# Mutations in an antibody Fv against a Bacillaceae GNAT acetyltransferase

Target, a GNAT family acetyltransferase from Bacillaceae: MHHIEIRRPKIEDSAELHELFNEVITDTFHKEGLSDMVNDIQIEIESKEQYLKSDLDSGGKHRFFWLGIDKCTNKIIGCIEYGPASELITACTKGELQGWIEIGTVFVHPKYQRKGVGTLLLHTMLLTLQSKEIKKICLDSGYKNAQEVWKNIFGIPDYLIKDYWSKGYHHMVWKISAESTPIVFKLSYNEE

Starting Fv, heavy and light variable domains: VH: EVQLVESGGGLVQPGGSLRLSCAASGFSISDYLMTWVRQAPGKGLEWIGYIYGSSGSTYYASWAKSRSTISRDTSKNTVYLQMGSLRAEDMAVYYCARINIDYGNAMDAWGQGTTVTVSS VL: AIRMTQSPSSFSASTGDRVTITCQASESININLSWYQQKPGKAPKLLIYYASLLHSGVPSRFSGSGSGTDFTLTISSLQPEDFATYYCAQTFLRGTPEVVFGGGTKVEIK

Computed backbone of the complex, before any changes:
């Protein structure tokens, strides 16, 4: 991982973020064996576009993104956001997490995956939420690969809805404590 | 305030066609899925199809696919339904509605409807 | 396509009654069900989404429950303005993207 800039989105980023959403969501469905779910893919992309619009329209007050930028190529290679817990989370938790803050849209470009970009974005977001004194934090996932990542970080899900998406495809929700989650940043010095 | 106003209803002859408009205000159709639903006299609600306001991609009920076209004009914030080969069974009130992805694709706003009468 | 069976098709009730309307899907839709109210000559109005969440402005006497294939709309104490026809709809849109309504339940004054 060379030079990664973490910054807020700008309106000029919209087209590149659309490409990132499309590439990551399509790749996620492909890796799940769900490539023929074209309508589901399109709905998911549309949902993340609305999240980005909510950030840009409110200056980060209603929804807040961090972008990861590869400074060598100047390309957006990842993102993460927080905002109000989704209506799906409210429904899946029978109202217990209504009004909580959700971390979501934890996207890393397929070519940059498994290189610490996701961890960098997550830790940056946890520090951001900690600095804002936000303690009621949750995260959800319906994707098997992402669920394994979250189980390794946060343990077993606090809520599990069996077969929510289809047989064998569950929905999982975690309650997160930013204060009890270890946050480590490793600094690398690149010599020329 | 969110509003949807359908227009273009009226009397049509069998074998003819209809072209309905749905003018939206209080929100941008580019941010939603927009849908058409009809209701024959004394009958239930019947879904026709929807359109992604952003991309213009469309999906239709199986019965409607061969003779229906849903389109939009984002500059006029308006959605359209064209349907050909009309029959007596197509006599109905035609509603447009807004689909909200965050609400599990529920139709959270509806127009008042426009009536299409097919002469026998 | 998923079939939605709504029952009863109609019934009579008095103001103050507890009213229960059911909706059954031919296969699991988990919680992807919404309820609508329609008064004569009016457009439908969203009451409940995700099977159980009240839409803004809907009175608390309305509640929804269920998941999978079996769903219930309950009105805890029927009011004069609640005499209407009620529809469920499945909107899961997974795979084949078809919205399907139930046949409706007409609640009439006794």
């Amino acid at each position: 991982m060379h030079h990664i800039e973490i910054r807020r989105p700008k309106i000029e980023d919209s087209a590149e973020l659309h490409e990132l959403f499309n590439e990551v969501i399509t790749d996620t469905f492909h890796k799940e064996g769900l490539s023929d779910m074209v309508n589901d893919i399109q709905i998911e992309i549309e949902s993340k576009e609305q999240y980005l619009k909510s950030d840009l329209d409110s200056g980060g007050k209603h929804r807040f993104f961090w972008l990861g930028i590869d400074k060598c190529t100047n390309k957006i290679i990842g993102c993460i956001e927080y905002g109000p817990a989704s209506e799906l989370i409210t429904a899946c938790t029978k109202g217990e997490l209504q009004g909580w803050i959700e971390i979501g849209t934890v996207f890393v470009h397929p070519k940059y995956q498994r290189k610490g970009v996701g961890t960098l974005l997550l830790h940056t977001m946890l520090l951001t939420l900690q600095s804002k004194e936000i303690k009621k934090i949750c995260l959800d996932s319906g994707y098997k690969n992402a669920q394994e990542v979250w189980k390794n970080i946060f343990g077993i899900p606090d809520y599990l809805i069996k077969d929510y998406w289809s047989k064998g495809y569950h929905h999982m929700v975690w309650k997160i404590s930013a204060e009890s989650t270890p946050i480590v940043f490793k600094l690398s010095y690149n010599e020329e | 305030e969110v509003q949807l106003v359908e227009s273009g209803g009226g009397l049509v002859q069998p074998g003819g066609s209809l072209r309905l408009s749905c003018a939206a205000s209080g929100f941008s159709i580019s941010d939603y899925l927009m849908t058409w639903v009809r209701q024959a006299p004394g009958k239930g609600l019947e879904w026709i199809g929807y359109i992604y306001g952003s991309s213009g991609s469309t999906y239709y009920a199986s019965w409607a696919k061969s003779r229906s076209t849903i389109s939009r004009d984002t500059s006029k914030n308006t959605v359209y339904l064209q349907m050909g080969s009309l029959r007596a069974e197509d006599m109905a009130v035609y509603y447009c509605a807004r689909i909200n992805i965050d609400y599990g694709n529920a139709m959270d706003a509806w127009g008042q409807g426009t009536t299409v009468t097919v002469s026998s | 396509a998923i079939r939605m069976t709504q029952s009863p098709s109609s019934f009579s009730a008095s103001t103050g009654d507890r009213v229960t309307i059911t909706c059954q899907a031919s296969e699991s839709i988990n919680i992807n069900l919404s309820w609508y109210q329609q008064k004569p000559g009016k457009a439908p109005k969203l009451l409940i989404y995700y099977a159980s969440l009240l839409h803004s402005g809907v009175p608390s006497r309305f509640s929804g429950s269920g998941s999978g294939t079996d769903f219930t709309l309950t009105i805890s104490s029927l009011q004069p303005e609640d005499f209407a026809t009620y529809y469920c709809a499945q909107t899961f849109l997974r795979g084949t993207p078809e919205v399907v309504f139930g046949g409706g339940t007409k609640v009439e004054i006794k």

The site combined a helical stretch of the target from Asn39 to Lys53, a second helical patch from Glu87 to Ala91, and a loop carrying Tyr164 and Trp165. The heavy chain lay mainly along the first stretch, while the light chain covered the patch and the loop and also reached Asn39, Asp40 and Ile43. Residues are numbered sequentially along each chain, not by an antibody convention.

Nothing was measured in a lab: every structure was predicted, and every outcome was judged from the computed interface. Each design was compared with the reference, the best design up to that point.

## Light Phe92Tyr

Light Phe92, in CDR-L3, rested against target Trp165, and tyrosine added a hydroxyl to its ring. Modeling suggested that the binder lost affinity with this mutation.

Tyr92 kept the contact and formed a hydrogen bond to the Trp165 backbone, but light Ile31 lost touch with target Ala91. Accommodating the hydroxyl may have shifted the neighboring loops at a cost the new bond did not repay.

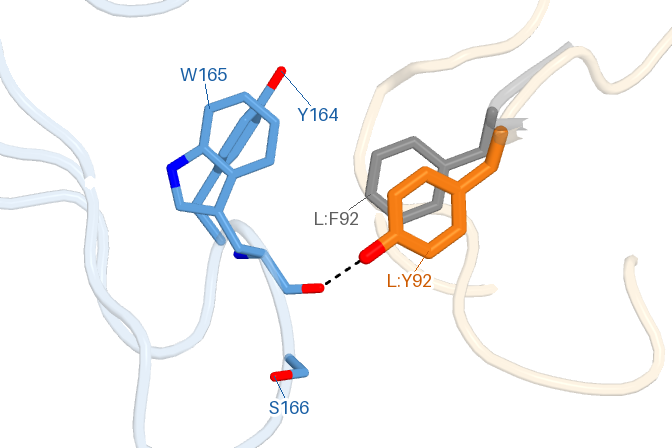
Light Phe92Tyr beside target Tyr164, Trp165 and Ser166, with the old side chain in gray, the new one in orange and target residues in blue. The close-ups each come from a single predicted structure, whose polar contacts are dashed; the text counts only contacts that most of the models share.

## Light Leu53Phe

Light Leu53, in CDR-L2, sat against target Thr90 and Ala91. With phenylalanine in its place, predicted binding suffered badly.

The model could no longer place the Fv with confidence, so there were no reliable new contacts to read. A rigid, larger ring may have fitted poorly against these small helical residues.

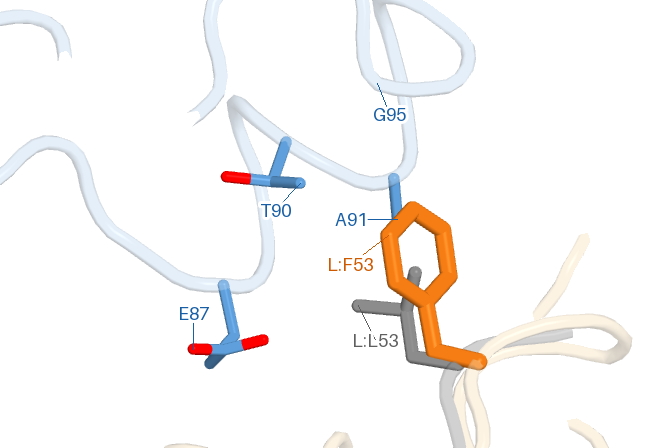
Light Leu53Phe near target Glu87, Thr90, Ala91 and Gly95.

## Light Phe92Asn

This design replaced light Phe92, the neighbor of target Trp165, with a small polar amide. The variant was predicted to bind less strongly than the reference.

Asn92 made no consistent contact with the target. Light Arg94 also lost its hydrogen bond to the Trp165 backbone, and light Pro97 its contact with target Asn39. The phenyl ring probably helped seat the rest of CDR-L3.

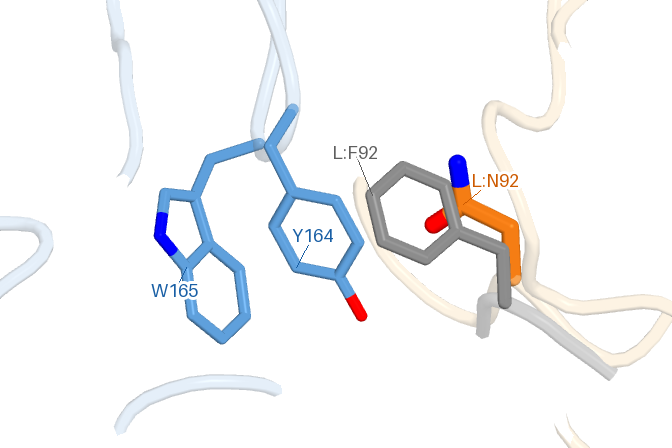
Light Phe92Asn near target Tyr164 and Trp165.

## Light Tyr50Trp

Light Tyr50, in CDR-L2, lay across target Glu87, Leu88 and Ala91. Modeling suggested that exchanging it for tryptophan cost the binder a great deal of affinity.

No dependable binding arrangement emerged. Tryptophan is also aromatic, but its wider double ring may have been too much for a surface that suited tyrosine.

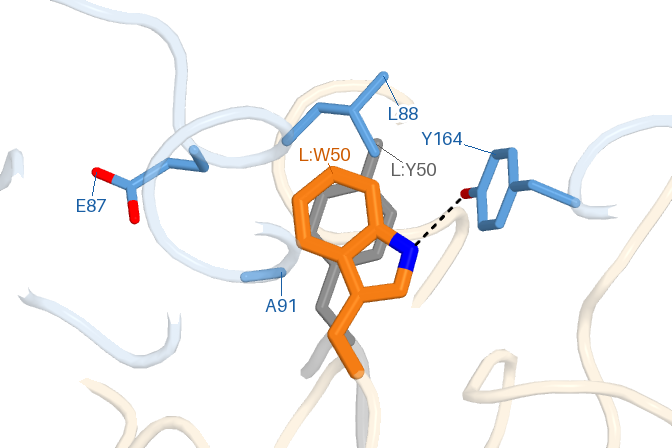
Light Tyr50Trp near target Glu87, Leu88, Ala91 and Tyr164.

## Light Leu93Gln

Light Leu93, in CDR-L3, touched target Ile43 and hydrogen-bonded to Asn39 through its own backbone. On mutation to glutamine, computed binding fell sharply.

The predicted complex was too uncertain to interpret. Glutamine could in principle make the same backbone bond, so the likelier cause was putting a polar amide where leucine had met the hydrophobic Ile43.

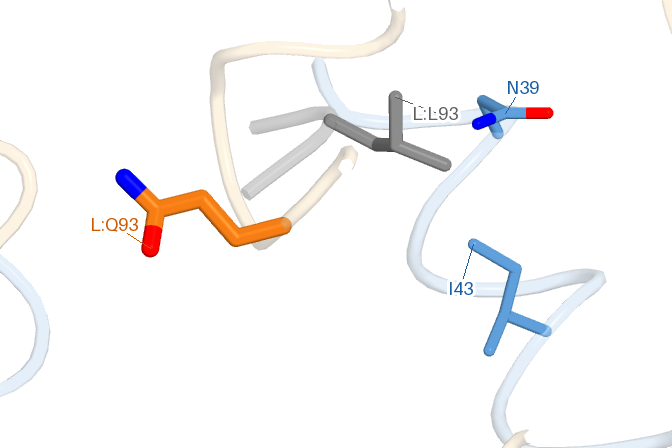
Light Leu93Gln near target Asn39 and Ile43.

## Light Leu53Val

Here light Leu53, which touched target Thr90 and Ala91, was shortened to valine. This variant was expected to bind far less strongly than the reference.

Again the Fv had no trustworthy placement. Since a larger and a smaller hydrophobic residue both fared badly, the position seemed to depend on leucine's particular reach and shape.

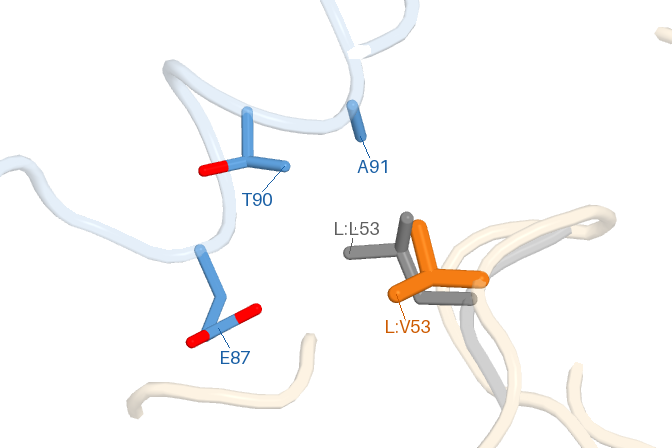
Light Leu53Val near target Glu87, Thr90 and Ala91.

## Light Arg94Met

Light Arg94, in CDR-L3, contacted target Met37, Asp40 and Trp165, with a salt bridge to Asp40 and a hydrogen bond to the Trp165 backbone. Modeling suggested a large loss of affinity when it became methionine.

The model did not settle on a convincing complex. Methionine keeps a long, flexible chain but lacks the charge and the hydrogen-bond donors, so arginine's polar tip was probably important.

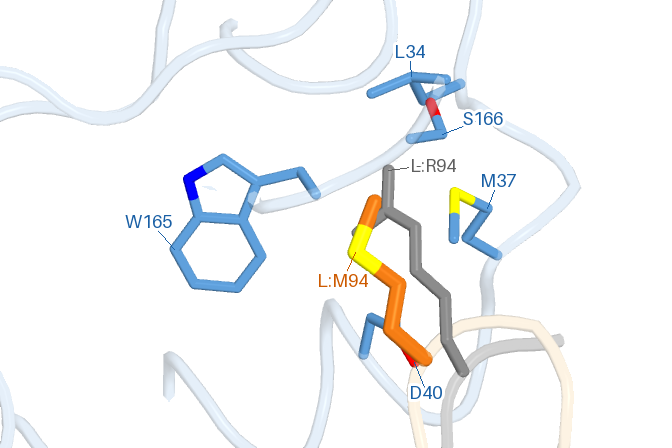
Light Arg94Met near target Leu34, Met37, Asp40, Trp165 and Ser166.

## Heavy Tyr52Thr

Heavy Tyr52, in CDR-H2, hydrogen-bonded to target Asn39 and leaned on Gln42 and Ile43. With the much smaller threonine, predicted binding improved greatly, and this design became the reference.

Thr52 gave up those contacts and touched target Glu46 instead. Heavy Leu33 also reached Glu46, the backbone of heavy Gly53 hydrogen-bonded to it, and heavy Asp31 gained a salt bridge with target Lys53. Light Arg94 no longer nestled against target Asp40. Removing the long phenolic side chain may have let the heavy loops settle more comfortably on the helix.

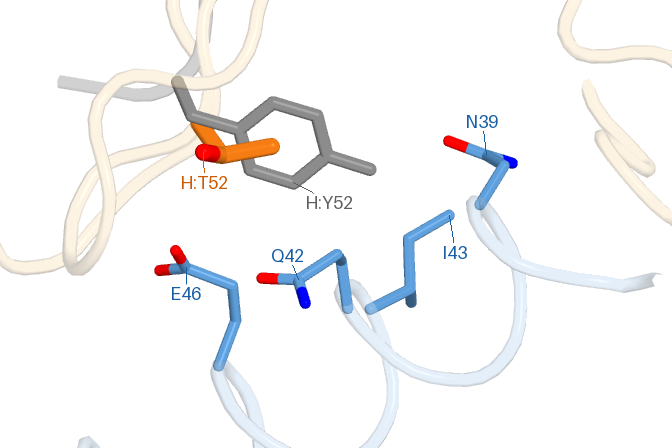
Heavy Tyr52Thr near target Asn39, Gln42, Ile43 and Glu46.

## Light Phe92Tyr alongside heavy Thr52

In the new reference, light Phe92 touched both Tyr164 and Trp165 of the target. Tyrosine was tried again, and the variant was predicted to bind much less strongly than that reference.

This time Tyr92 held no stable target contact. Light Leu93 lost its backbone bond to target Asn39, and heavy Asp31 its salt bridge with target Lys53. The added hydroxyl was unfavorable in both backgrounds, which suggested that this spot preferred a plain nonpolar ring.

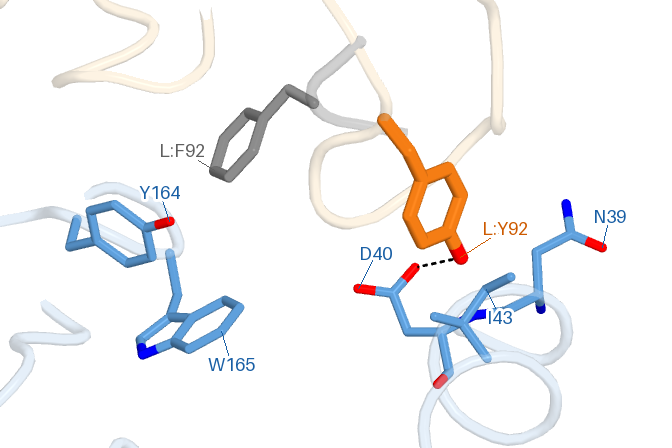
Light Phe92Tyr near target Asn39, Asp40, Ile43, Tyr164 and Trp165.

## Heavy Thr52Phe

Heavy Thr52, which touched target Glu46, was changed to phenylalanine. Modeling suggested that the binder gained affinity, and the design was carried forward as the reference.

Phe52 recovered tyrosine's contacts with target Gln42 and Ile43, and heavy Ser57 gained a hydrogen bond to Gln42. The Glu46 contacts of heavy Leu33 and Gly53 disappeared, as did the salt bridge from heavy Asp31 to target Lys53.

Ring bulk alone therefore could not explain tyrosine's poorer showing. The likelier liability was its hydroxyl, perhaps crowded or awkwardly buried despite the bond to Asn39. Threonine and phenylalanine both left that spot free, and phenylalanine also covered Ile43.

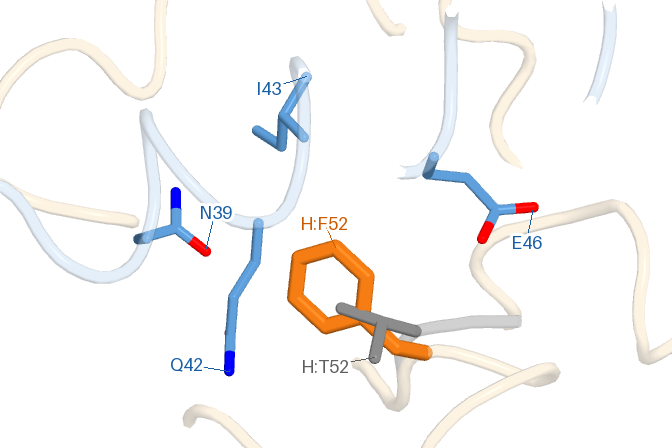
Heavy Thr52Phe near target Asn39, Gln42, Ile43 and Glu46.

## Light Arg94Ile

By now light Arg94 touched target Met37 and Trp165 and hydrogen-bonded to the Trp165 backbone, without the earlier salt bridge. On substitution with isoleucine, modeled binding suffered severely.

Ile94 contacted Met37, Asp40 and Trp165 but could not make the hydrogen bond, and light Phe92 lost target Tyr164. As with methionine, nonpolar contact was apparently a poor substitute for a donor.

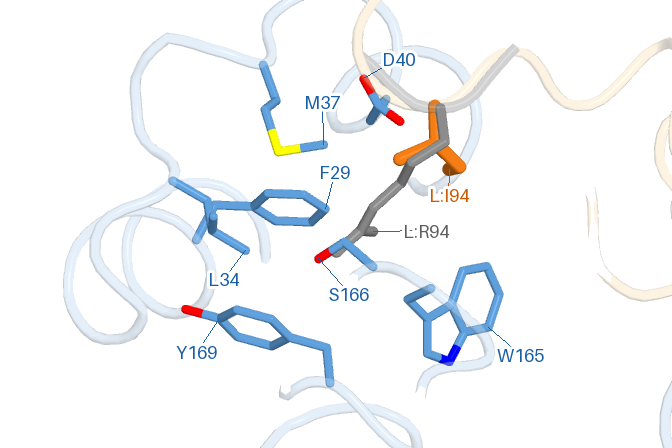
Light Arg94Ile near target Phe29, Leu34, Met37, Asp40, Trp165, Ser166 and Tyr169.

## Heavy Asp31Glu

Heavy Asp31, in CDR-H1, touched target Lys53 and hydrogen-bonded through its backbone to Gln50. The glutamate variant was predicted to bind about as strongly as the reference, which stayed in place.

Glu31 kept both interactions, and its longer side chain formed a salt bridge with Lys53. Such a pair may gain little at the edge of an interface, where water competes for both charges.

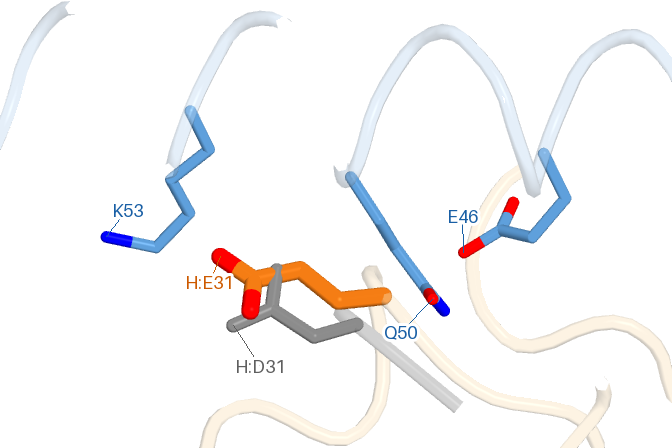
Heavy Asp31Glu near target Glu46, Gln50 and Lys53.

## Light Tyr50Leu

Light Tyr50, still spanning target Glu87, Leu88 and Ala91, was replaced with leucine. Modeling suggested a steep drop in affinity.

Leu50 reached Glu87 and Ala91 but not Leu88. Light Phe92 lost target Tyr164, although light Arg94 regained contact with target Asp40. Together with the tryptophan result, this implied that tyrosine's size and flat shape matched the patch closely.

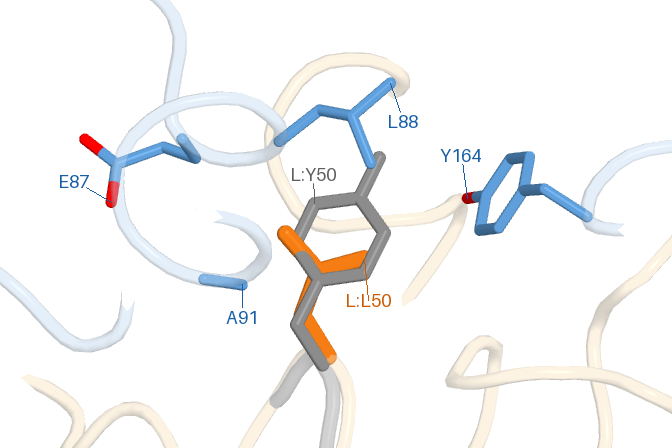
Light Tyr50Leu near target Glu87, Leu88, Ala91 and Tyr164.

## Light Arg94Trp

Light Arg94, against target Met37 and Trp165 and bonded to the latter's backbone, was changed to tryptophan. Predicted binding weakened, and the mutation was not kept.

Trp94 preserved the hydrogen bond and spread over target Phe29, Leu34, Met37, Asp40 and Trp165. Heavy Phe52 gained contact with target Glu46 while heavy Ile101 lost it, and light Leu93 lost its backbone bond to target Asn39. The indole donor may explain why the loss was milder than with methionine or isoleucine, while its bulk may have displaced CDR-L3.

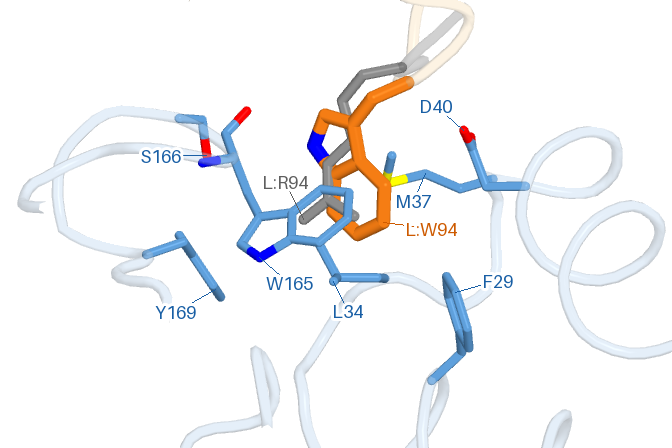
Light Arg94Trp near target Phe29, Leu34, Met37, Asp40, Trp165, Ser166 and Tyr169.

## The best design

The best design differed from the start only by heavy Tyr52Phe, reached by way of threonine. It was predicted to bind far better than the starting Fv, with a confidently modeled interface.

Final Fv: VH: EVQLVESGGGLVQPGGSLRLSCAASGFSISDYLMTWVRQAPGKGLEWIGYIFGSSGSTYYASWAKSRSTISRDTSKNTVYLQMGSLRAEDMAVYYCARINIDYGNAMDAWGQGTTVTVSS VL: AIRMTQSPSSFSASTGDRVTITCQASESININLSWYQQKPGKAPKLLIYYASLLHSGVPSRFSGSGSGTDFTLTISSLQPEDFATYYCAQTFLRGTPEVVFGGGTKVEIK

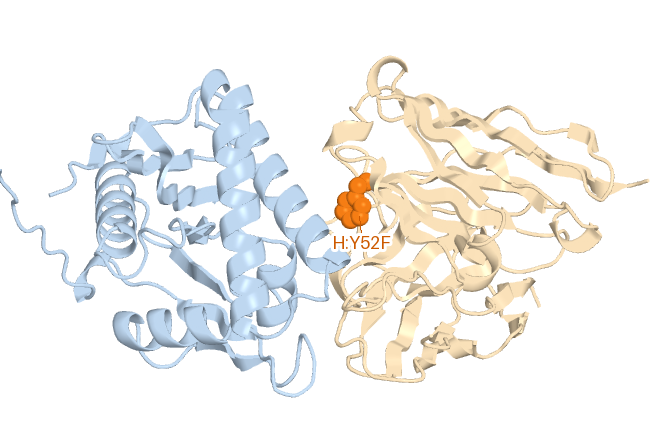
The final complex, with the target in pale blue, the binder in pale orange and the changed side chain, heavy Phe52, as orange spheres.

## What this target wants from a binder

Along the Asn39 helix, the predictions favored phenylalanine at heavy 52 against target Gln42 and Ile43, with threonine next and tyrosine last. Light 93 did better with hydrophobic leucine than with glutamine beside target Ile43, and heavy 31 accepted either acidic residue. Heavy Tyr50, Ser54, Ser57 and Tyr59 hydrogen-bonded to this helix but were never varied.

On the Glu87 to Ala91 patch, the models favored light Tyr50 and Leu53, and both larger and smaller replacements are best avoided. At the Tyr164 and Trp165 loop, they favored a nonpolar ring at light 92 and a slender hydrogen-bond donor, arginine, at light 94. They disfavored polar groups at light 92, and purely hydrophobic or bulky aromatic residues at light 94. An extra hydrogen bond, salt bridge or broader contact did not by itself improve predicted binding; side chains that fitted without unsettling their neighbors appeared to matter more.